# Reshaping a minibinder against a phosphatase-like domain

Target sequence: MQQLLFTGLFMNHTPHWITDEIAISGQISVENLHDIKKMGFKSIICNRPDFESDKKQPTKISIENEAKNLGISFEFLPVSSNYQSEEEASKMATHLDKLPKPILAYCRTGGRCSSLIGLSVQLGFYKF

Starting binder, 63 residues: SFSKEEKREIFIKLMKAIMKELEKYADEDEDEDEDEDSEDAEELTDAFIKLLVKIILFFPAAQ

Backbone model:
Amino acid sequence: MQQLLFTGLFMNHTPHWITDEIAISGQISVENLHDIKKMGFKSIICNRPDFESDKKQPTKISIENEAKNLGISFEFLPVSSNYQSEEEASKMATHLDKLPKPILAYCRTGGRCSSLIGLSVQLGFYKF
Amino acid sequence: SFSKEEKREIFIKLMKAIMKELEKYADEDEDEDEDEDSEDAEELTDAFIKLLVKIILFFPAAQ
């Protein structure tokens, strides 16, 4: 029985690796954190504000608390789905540079975290 | 041939267009369980995310 296959079943969707150090995903749950740890992630970045989807969205604090219990670093950098600024991209680049790797960045779908990572590279704030 | 600013604007527009499509299909997935159309939406979402990753890696940075 393949452990990685069962690991993937508990996430909104399988993490997408940009490099061997950085992956993105949609919304994760508290129950996913054991699998995230098992995949080797050392850090999580949450780009999703609380209360975007009322009844089914875990709060960032619930994810953060379980991450801390498992020894996973956690950073909260919430951004709007409509716009990601140069300042937010700069903050994202700082997290990508300084956090223990590999890093999982998540939002609702993976789109916002992808935009921030891409913008940080385009602006010269971060380099793979 | 494009300036740094023009490359950045093209990048932002491209990413924003793809993100808009991602958000659309995510809303559908949230509303329906056990639907054949939700499996198609997941495949499209996966394809869009893979496209975003390729853009991040291969779109020319300002030089």

The target is a beta-lactamase hydrolase-like protein phosphatase-like domain-containing protein from unclassified Betaproteobacteria. Its site combines a helix running from Gly111 to Leu123, strand residues His16, Ile18 and Ile24, and loop residues including Arg108, Thr109 and Phe128. The binder meets it with two helices joined by an acidic loop.

All structures and binding outcomes here are predictions, with no measurements behind them. Every substitution is made in the binder, on the running best, which begins as the starting design.

## Phe11 to Gln, Ala61 to Tyr

Phe11, in the first helix, rests against target Gly118 and Gln122. Ala61, in the second, grazes target Val121 and Gln122. Would these substitutions be a step backward in predicted binding?

Result: Yes, a large one, and the binder cannot be placed reliably. A ring may cover the exposed backbone at target Gly118 better than an amide, though the bulky Tyr61 could also be responsible.

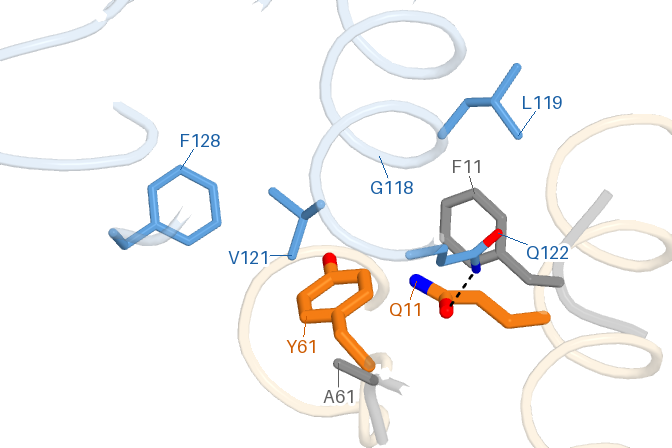
Phe11 to Gln and Ala61 to Tyr near target Gly118, Val121 and Gln122, with old side chains gray, new ones orange and target residues blue. These views use one predicted model apiece and draw its polar contacts as dashes; the discussion ignores those that don't recur across predictions.

## Asp27 to Gln, Ile49 to Thr

Loop residue Asp27 forms a salt bridge with target Arg108, while Ile49, in the second helix, contacts target His16 and Ile24. What is the predicted consequence for binding?

Result: Improvement. Gln27 has no lasting partner, and Thr49 keeps only target His16. The lost contacts do not explain the gain, but both substitutions carry forward in the new running best.

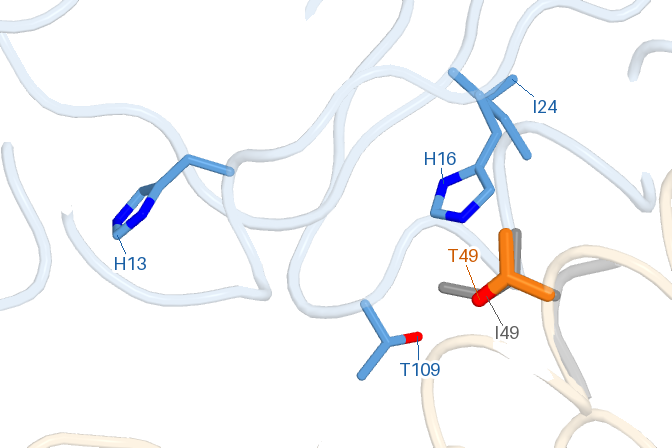
Ile49 to Thr beside target His16 and Ile24.

## Gln27 to Leu, Glu32 to Tyr, Glu42 to Trp, Thr49 to Trp

Gln27 and Glu32 make no regular contact, Glu42 brushes target Met11, and Thr49 meets target His16. Would this variant be expected to bind weaker than the running best, or stronger?

Result: Much weaker, most likely. Trp42 lies against target Met11, and Trp49 hydrogen-bonds to target His16 and reaches Ile24 and Gly110. However, binder Leu22 loses target Thr109 and binder Asp46 loses its bond to His16, suggesting that the added bulk disturbs the fit.

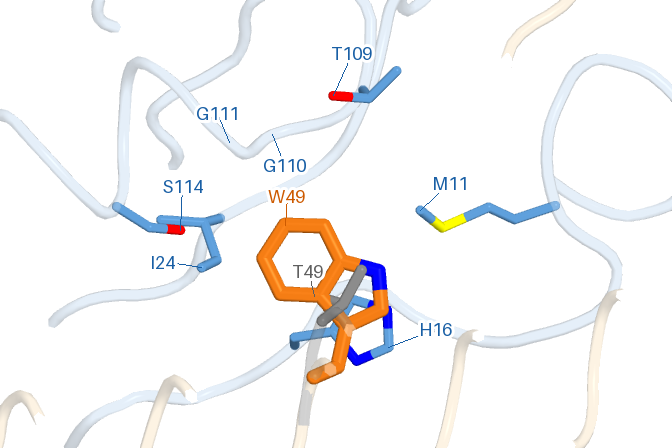
Thr49 to Trp among target His16, Ile24 and Gly110.

## Met15 to Asn, Ala26 to Leu, Asp46 to His, Val53 to Trp

Met15 touches target Ser114, Ala26 target Thr109, and Val53 target Ile18. Asp46 hydrogen-bonds to target His16. How does this set look for predicted binding?

Result: Very poor, with no dependable binding arrangement. Tryptophan may crowd the target's strands, but any of the substitutions could contribute.

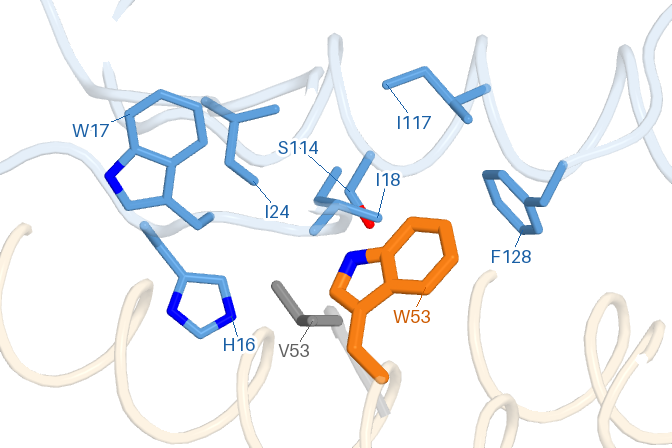
Val53 to Trp near target His16, Ile18 and Ile24.

## Arg8 to Glu, Phe11 to Leu, Met15 to Gln, Thr45 to Val

Arg8 pairs with target Glu86 and leans on Leu119 and Leu123. Phe11 covers target Gly118 and Gln122, Met15 meets target Ser114, and Thr45 has no regular partner. Is the variant predicted to be a better, worse or equivalent binder?

Result: A far worse binder, whose position is uncertain. Reversing the charge that faces target Glu86 while thinning the first helix's nonpolar face is a plausible cause.

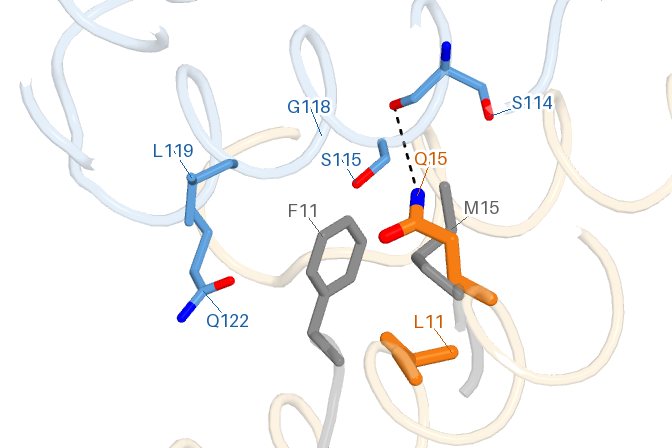
Met15 to Gln and Phe11 to Leu near target Ser114, Gly118 and Gln122.

## Leu22 to Phe, Gln27 to Lys

Leu22, late in the first helix, sits against target Thr109, while Gln27 holds no partner. Would this pair set predicted binding back?

Result: Yes, severely, and no trustworthy complex emerges. The ring may be too large for its space, or Lys27 may be repelled by target Arg108.

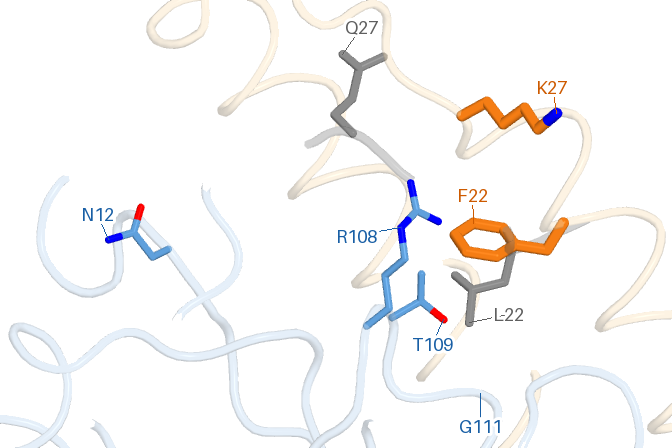
Leu22 to Phe and Gln27 to Lys near target Arg108 and Thr109.

## Met19 to Ser, Phe59 to Thr

Met19 spans target Gly111, Arg112 and Ser115. Phe59 has a backbone hydrogen bond to target Gln122. What word describes the modelled effect on binding?

Result: Decline, and a steep one. The binder sits differently, with Ser19 bonding to the backbone of target Gly111 and Thr59 touching target Met1. Losing two large nonpolar side chains probably costs more than the new bond returns.

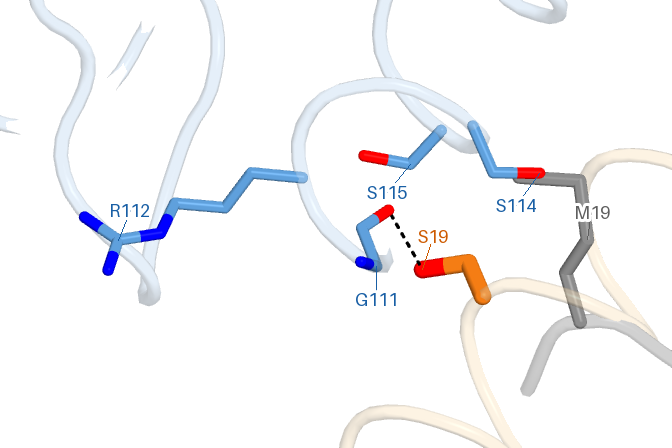
Met19 to Ser near target Gly111, Arg112 and Ser115, with the old binder laid onto the new pose.

## Phe11 to Thr, Gln27 to Ser, Glu42 to Tyr, Thr49 to Lys

Phe11 lies over target Gly118 and Gln122, and Gln27 is unengaged. Glu42 skims target Met11, and Thr49 contacts target His16. Is weaker or stronger binding expected?

Result: Far weaker, most likely, and the placement is unreliable. Threonine cannot cover as much of the target helix as phenylalanine, though that is only one candidate cause.

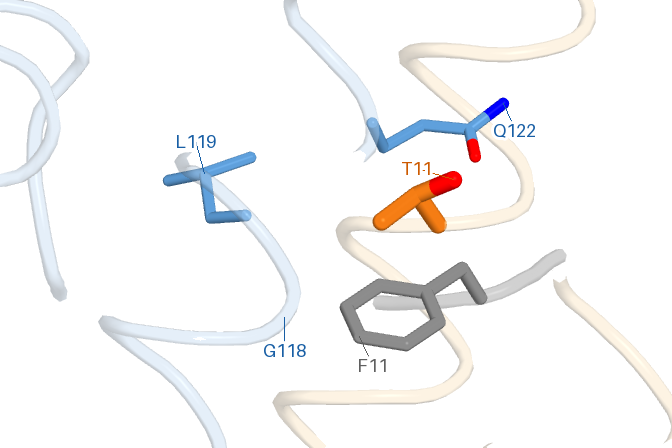
Phe11 to Thr facing target Gly118, Leu119 and Gln122.

## Lys16 to Gln, Glu42 to Gln, Val53 to Ile, Pro60 to Ala

Lys16, Glu42 and Pro60 make only glancing contact with target Asn82, Met11 and Gln122, respectively. Val53 rests on target Ile18. What is the predicted outlook for binding?

Result: Promising, as modelled binding improves, and all four substitutions enter the running best. Ile53 reaches target His16, Ile18 and Ile24, and Ala60 meets target Phe128. Gln16 has no partner, and Gln42 grazes target Asn12. Binder Gln63 gains hydrogen bonds to the backbone of target Val121 and Gln122, while binder Arg8 loses target Glu86 and Leu119.

Isoleucine's extra carbon may fill the nonpolar patch better, and removing proline may let the helix end settle. Neither is tested alone.

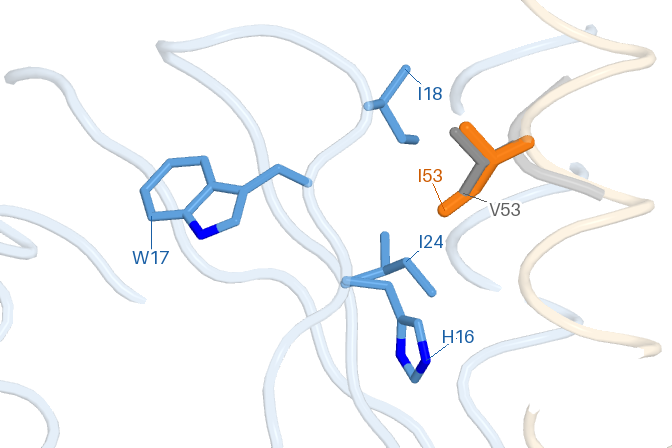
Val53 to Ile against target His16, Ile18 and Ile24.

## Arg8 to Tyr, Ala26 to Arg, Asp31 to Val, Asp46 to Glu

Arg8 now contacts target Leu123, and Ala26 target Thr109. Asp31 brushes target Lys55, and Asp46 bonds to target His16. Does the prediction give a better, worse or equivalent binder?

Result: A much worse binder, with no clear docking position. One possibility is that Arg26 brings unwelcome bulk and positive charge near target Arg108.

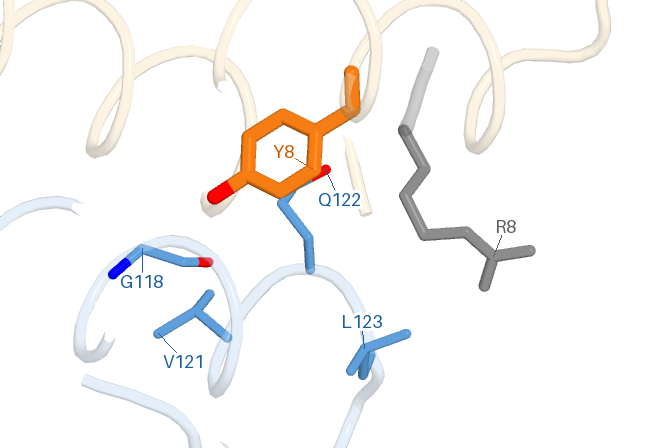
Arg8 to Tyr near target Gln122 and Leu123, with the variant laid onto the earlier design's pose.

## Glu9 to Lys, Thr49 to Leu

Glu9 has no regular contact, and Thr49 touches target His16. Would this be a step backward in modelled binding?

Result: No, more like standing still, so the running best is unchanged. Lys9 stays unengaged, and Leu49 adds target Ile24 and Gly110. Binder Asp46 loses its bond to target His16, and binder Gln63 fits less closely against target Val121, so gains and losses may cancel.

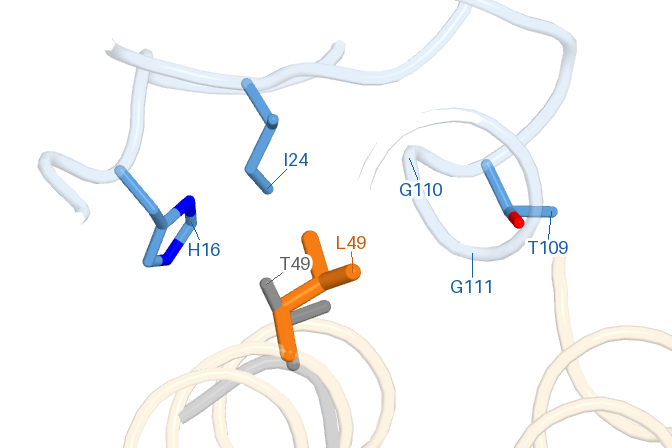
Thr49 to Leu beside target His16, Ile24 and Gly110.

## Met15 to Asp, Gln42 to Glu

Met15 lies along target Ser114 and Ser115, and Gln42 lightly touches target Asn12. Which word sums up the predicted change in binding?

Result: Decline, a sharp one, with no credible placement. Earlier running bests carry Glu42, so suspicion falls on Asp15, a short, charged side chain that would be costly to bury.

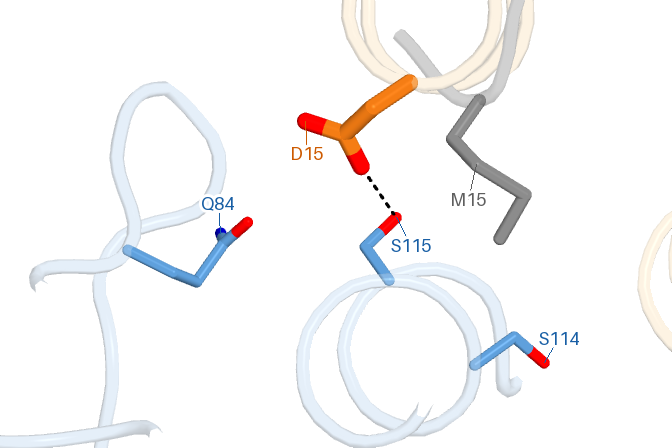
Met15 to Asp near target Ser114 and Ser115.

## Met15 to Leu, Glu30 to Thr

Met15 contacts target Ser114 and Ser115, while loop residue Glu30 rests against target Lys56. Should predicted binding be weaker or stronger?

Result: Much weaker, most likely. Leu15 keeps only target Ser115, Thr30 has no partner, and binder Ile56 loses target Ile18. Branched leucine may fit less well than flexible methionine, though the lost acid could also matter.

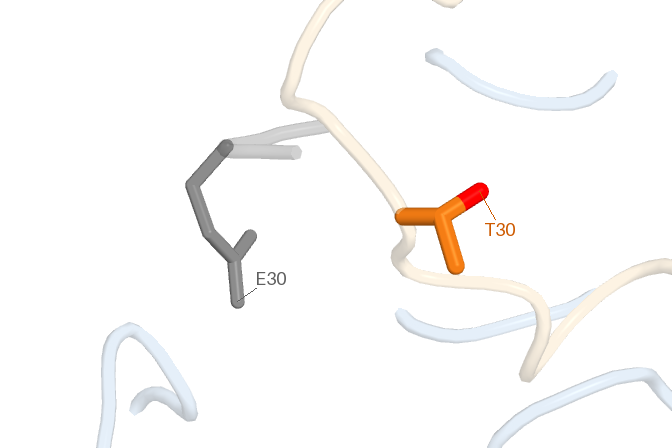
Glu30 to Thr, with the old binder laid onto the new pose and no target residue close enough to draw.

## Arg8 to Phe, Asp29 to His, Ile53 to Glu, Gln63 to Lys

Arg8 leans on target Leu123, and Asp29 is unengaged. Ile53 covers target His16, Ile18 and Ile24, while Gln63 bonds to the backbone of target Val121 and Gln122. How does predicted binding look?

Result: Very poor, and the binder's location is in doubt. A carboxylate facing two target isoleucines is a likely liability, although the other substitutions may share the blame.

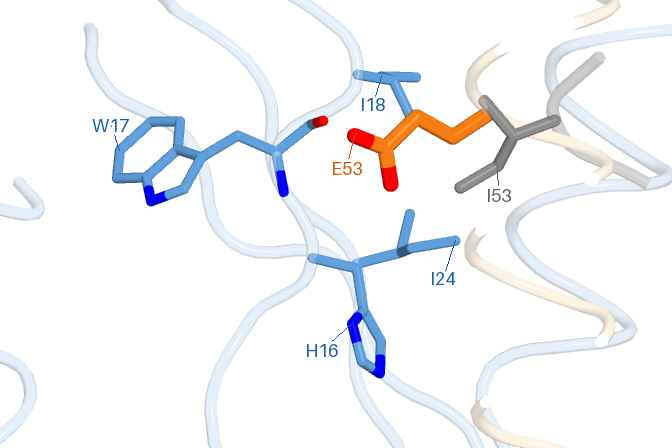
Ile53 to Glu facing target His16, Ile18 and Ile24.

## Leu22 to Asn, Phe59 to Thr

Leu22 meets target Thr109, and Phe59 has its backbone bond to target Gln122. Is the modelled binder better, worse or equivalent?

Result: Far worse, although Asn22 and Thr59 hydrogen-bond to those same partners. The first helix rearranges its contacts: binder Ile12 and Glu23 gain neighbors, Met15 trades target Ser114 for Gly118, and Phe11 loses target Gly118 and Gln122. The larger nonpolar residues may help keep that helix seated.

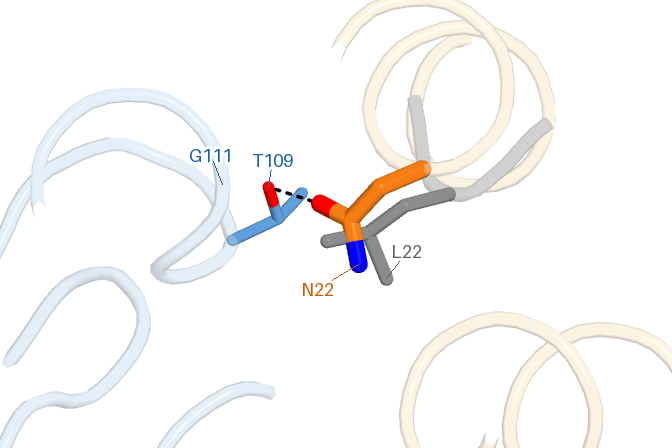
Leu22 to Asn beside target Thr109 and Gly111.

## Arg8 to Met, Met15 to Lys, Ala26 to Leu, Glu28 to Ala

Arg8 touches target Leu123, Met15 target Ser114 and Ser115, and Ala26 target Thr109. Glu28 forms a salt bridge with target Arg48 and lies against Arg108. Would predicted binding take a step backward?

Result: Yes, a long one, leaving no convincing complex. Burying Lys15 and removing the salt bridge could both hurt.

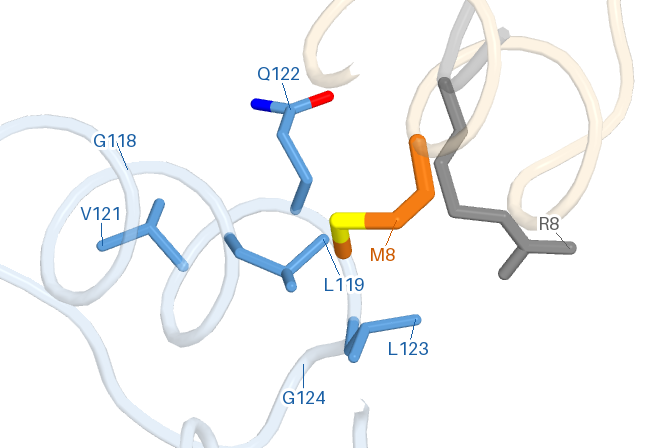
Arg8 to Met near target Leu119 and Leu123, with the variant laid onto the earlier design's pose.

## Glu28 to Arg, Asp29 to Ser, Asp31 to Glu, Leu57 to Gln

Glu28 engages target Arg48 and Arg108, Asp29 has no partner, and Asp31 grazes target Lys55. Leu57 rests on target Ile18 and Phe128. What happens to predicted binding?

Result: Decline. None of the new loop residues holds the target, though binder Glu30 leaves target Lys56 to pair with Arg48 and Arg108, perhaps softening the loss. Binder Glu23 loses its backbone bond to target Arg108. Gln57 bonds to the backbone of target Ile18 but gives up leucine's nonpolar contacts, probably a poor exchange.

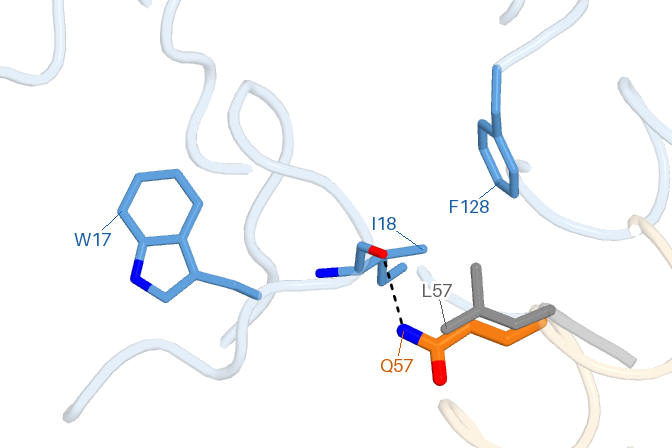
Leu57 to Gln near target Ile18 and Phe128.

## Leu52 to Lys, Phe59 to Gln

Leu52, in the second helix, contacts target Ser114, and Phe59 has a backbone bond to target Gln122. Is this variant expected to bind weaker or stronger?

Result: Far weaker, most likely, with no well-defined placement. Lysine may bury a charge against the target helix, and the lost ring may add to the cost.

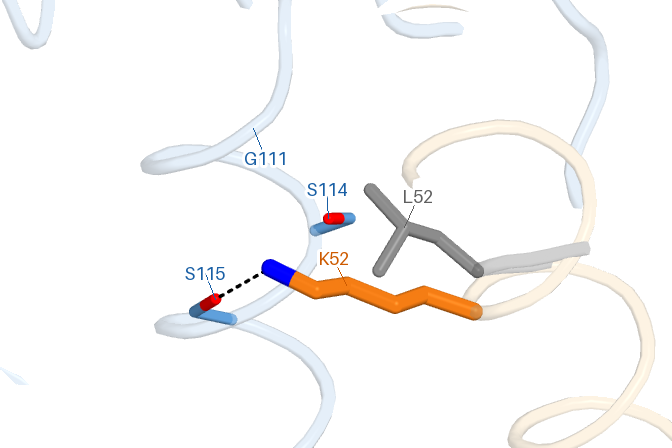
Leu52 to Lys near target Gly111, Ser114 and Ser115.

## Phe11 to Leu, Ile12 to Val, Asp29 to Leu, Leu52 to Ile

Phe11 covers target Gly118 and Gln122, Ile12 meets target Leu119, and Leu52 meets target Ser114. Asp29 is unengaged. How does the variant look for predicted binding?

Result: Very poor, and the complex is uncertain. The three contact positions stay nonpolar, which suggests that their size and shape matter, though Leu29 cannot be excluded.

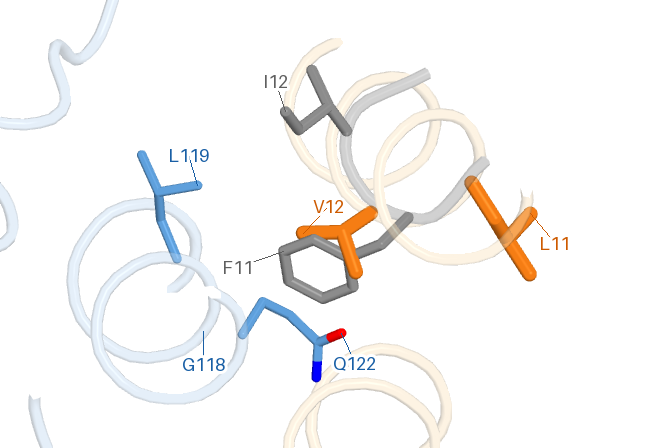
Phe11 to Leu and Ile12 to Val near target Gly118, Leu119 and Gln122, with the variant laid onto the earlier design's pose.

## The overall best design

The best design carries Lys16 to Gln, Asp27 to Gln, Glu42 to Gln, Ile49 to Thr, Val53 to Ile and Pro60 to Ala. It is predicted to bind better than the start, with a confidently modelled interface.

Final sequence: SFSKEEKREIFIKLMQAIMKELEKYAQEDEDEDEDEDSEDAQELTDAFTKLLIKIILFFAAAQ

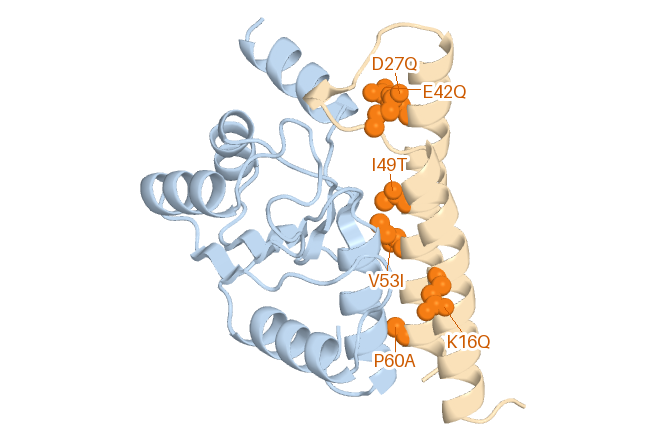
The whole final complex, with the target pale blue, the binder pale orange and side chains that differ from the start as orange spheres.

## What the predictions favor

Because substitutions come in groups, these preferences are inferences. Along the target helix, the predictions favor well-fitted nonpolar side chains: binder Phe11, Ile12, Met15, Met19 and Leu52, with Leu22 against target Thr109. Every variant replacing Phe11, Met15 or Phe59 fares far worse, even when the replacement is nonpolar.

The target's Ile18, Ile24 and Phe128 suit aliphatic partners, supplied by binder Ile53, Ile56, Leu57 and Ala60. Binder position 49 accepts threonine or leucine. Around the edges, binder Glu23 and Glu28 match target Arg108 and Arg48, binder Asp46 bonds to target His16, and binder Gln63 bonds to the target backbone at Val121 and Gln122.

The predictions argue against burying charges, crowding the interface with larger rings, adding positive charge to the acidic loop, and trading nonpolar coverage for an isolated hydrogen bond.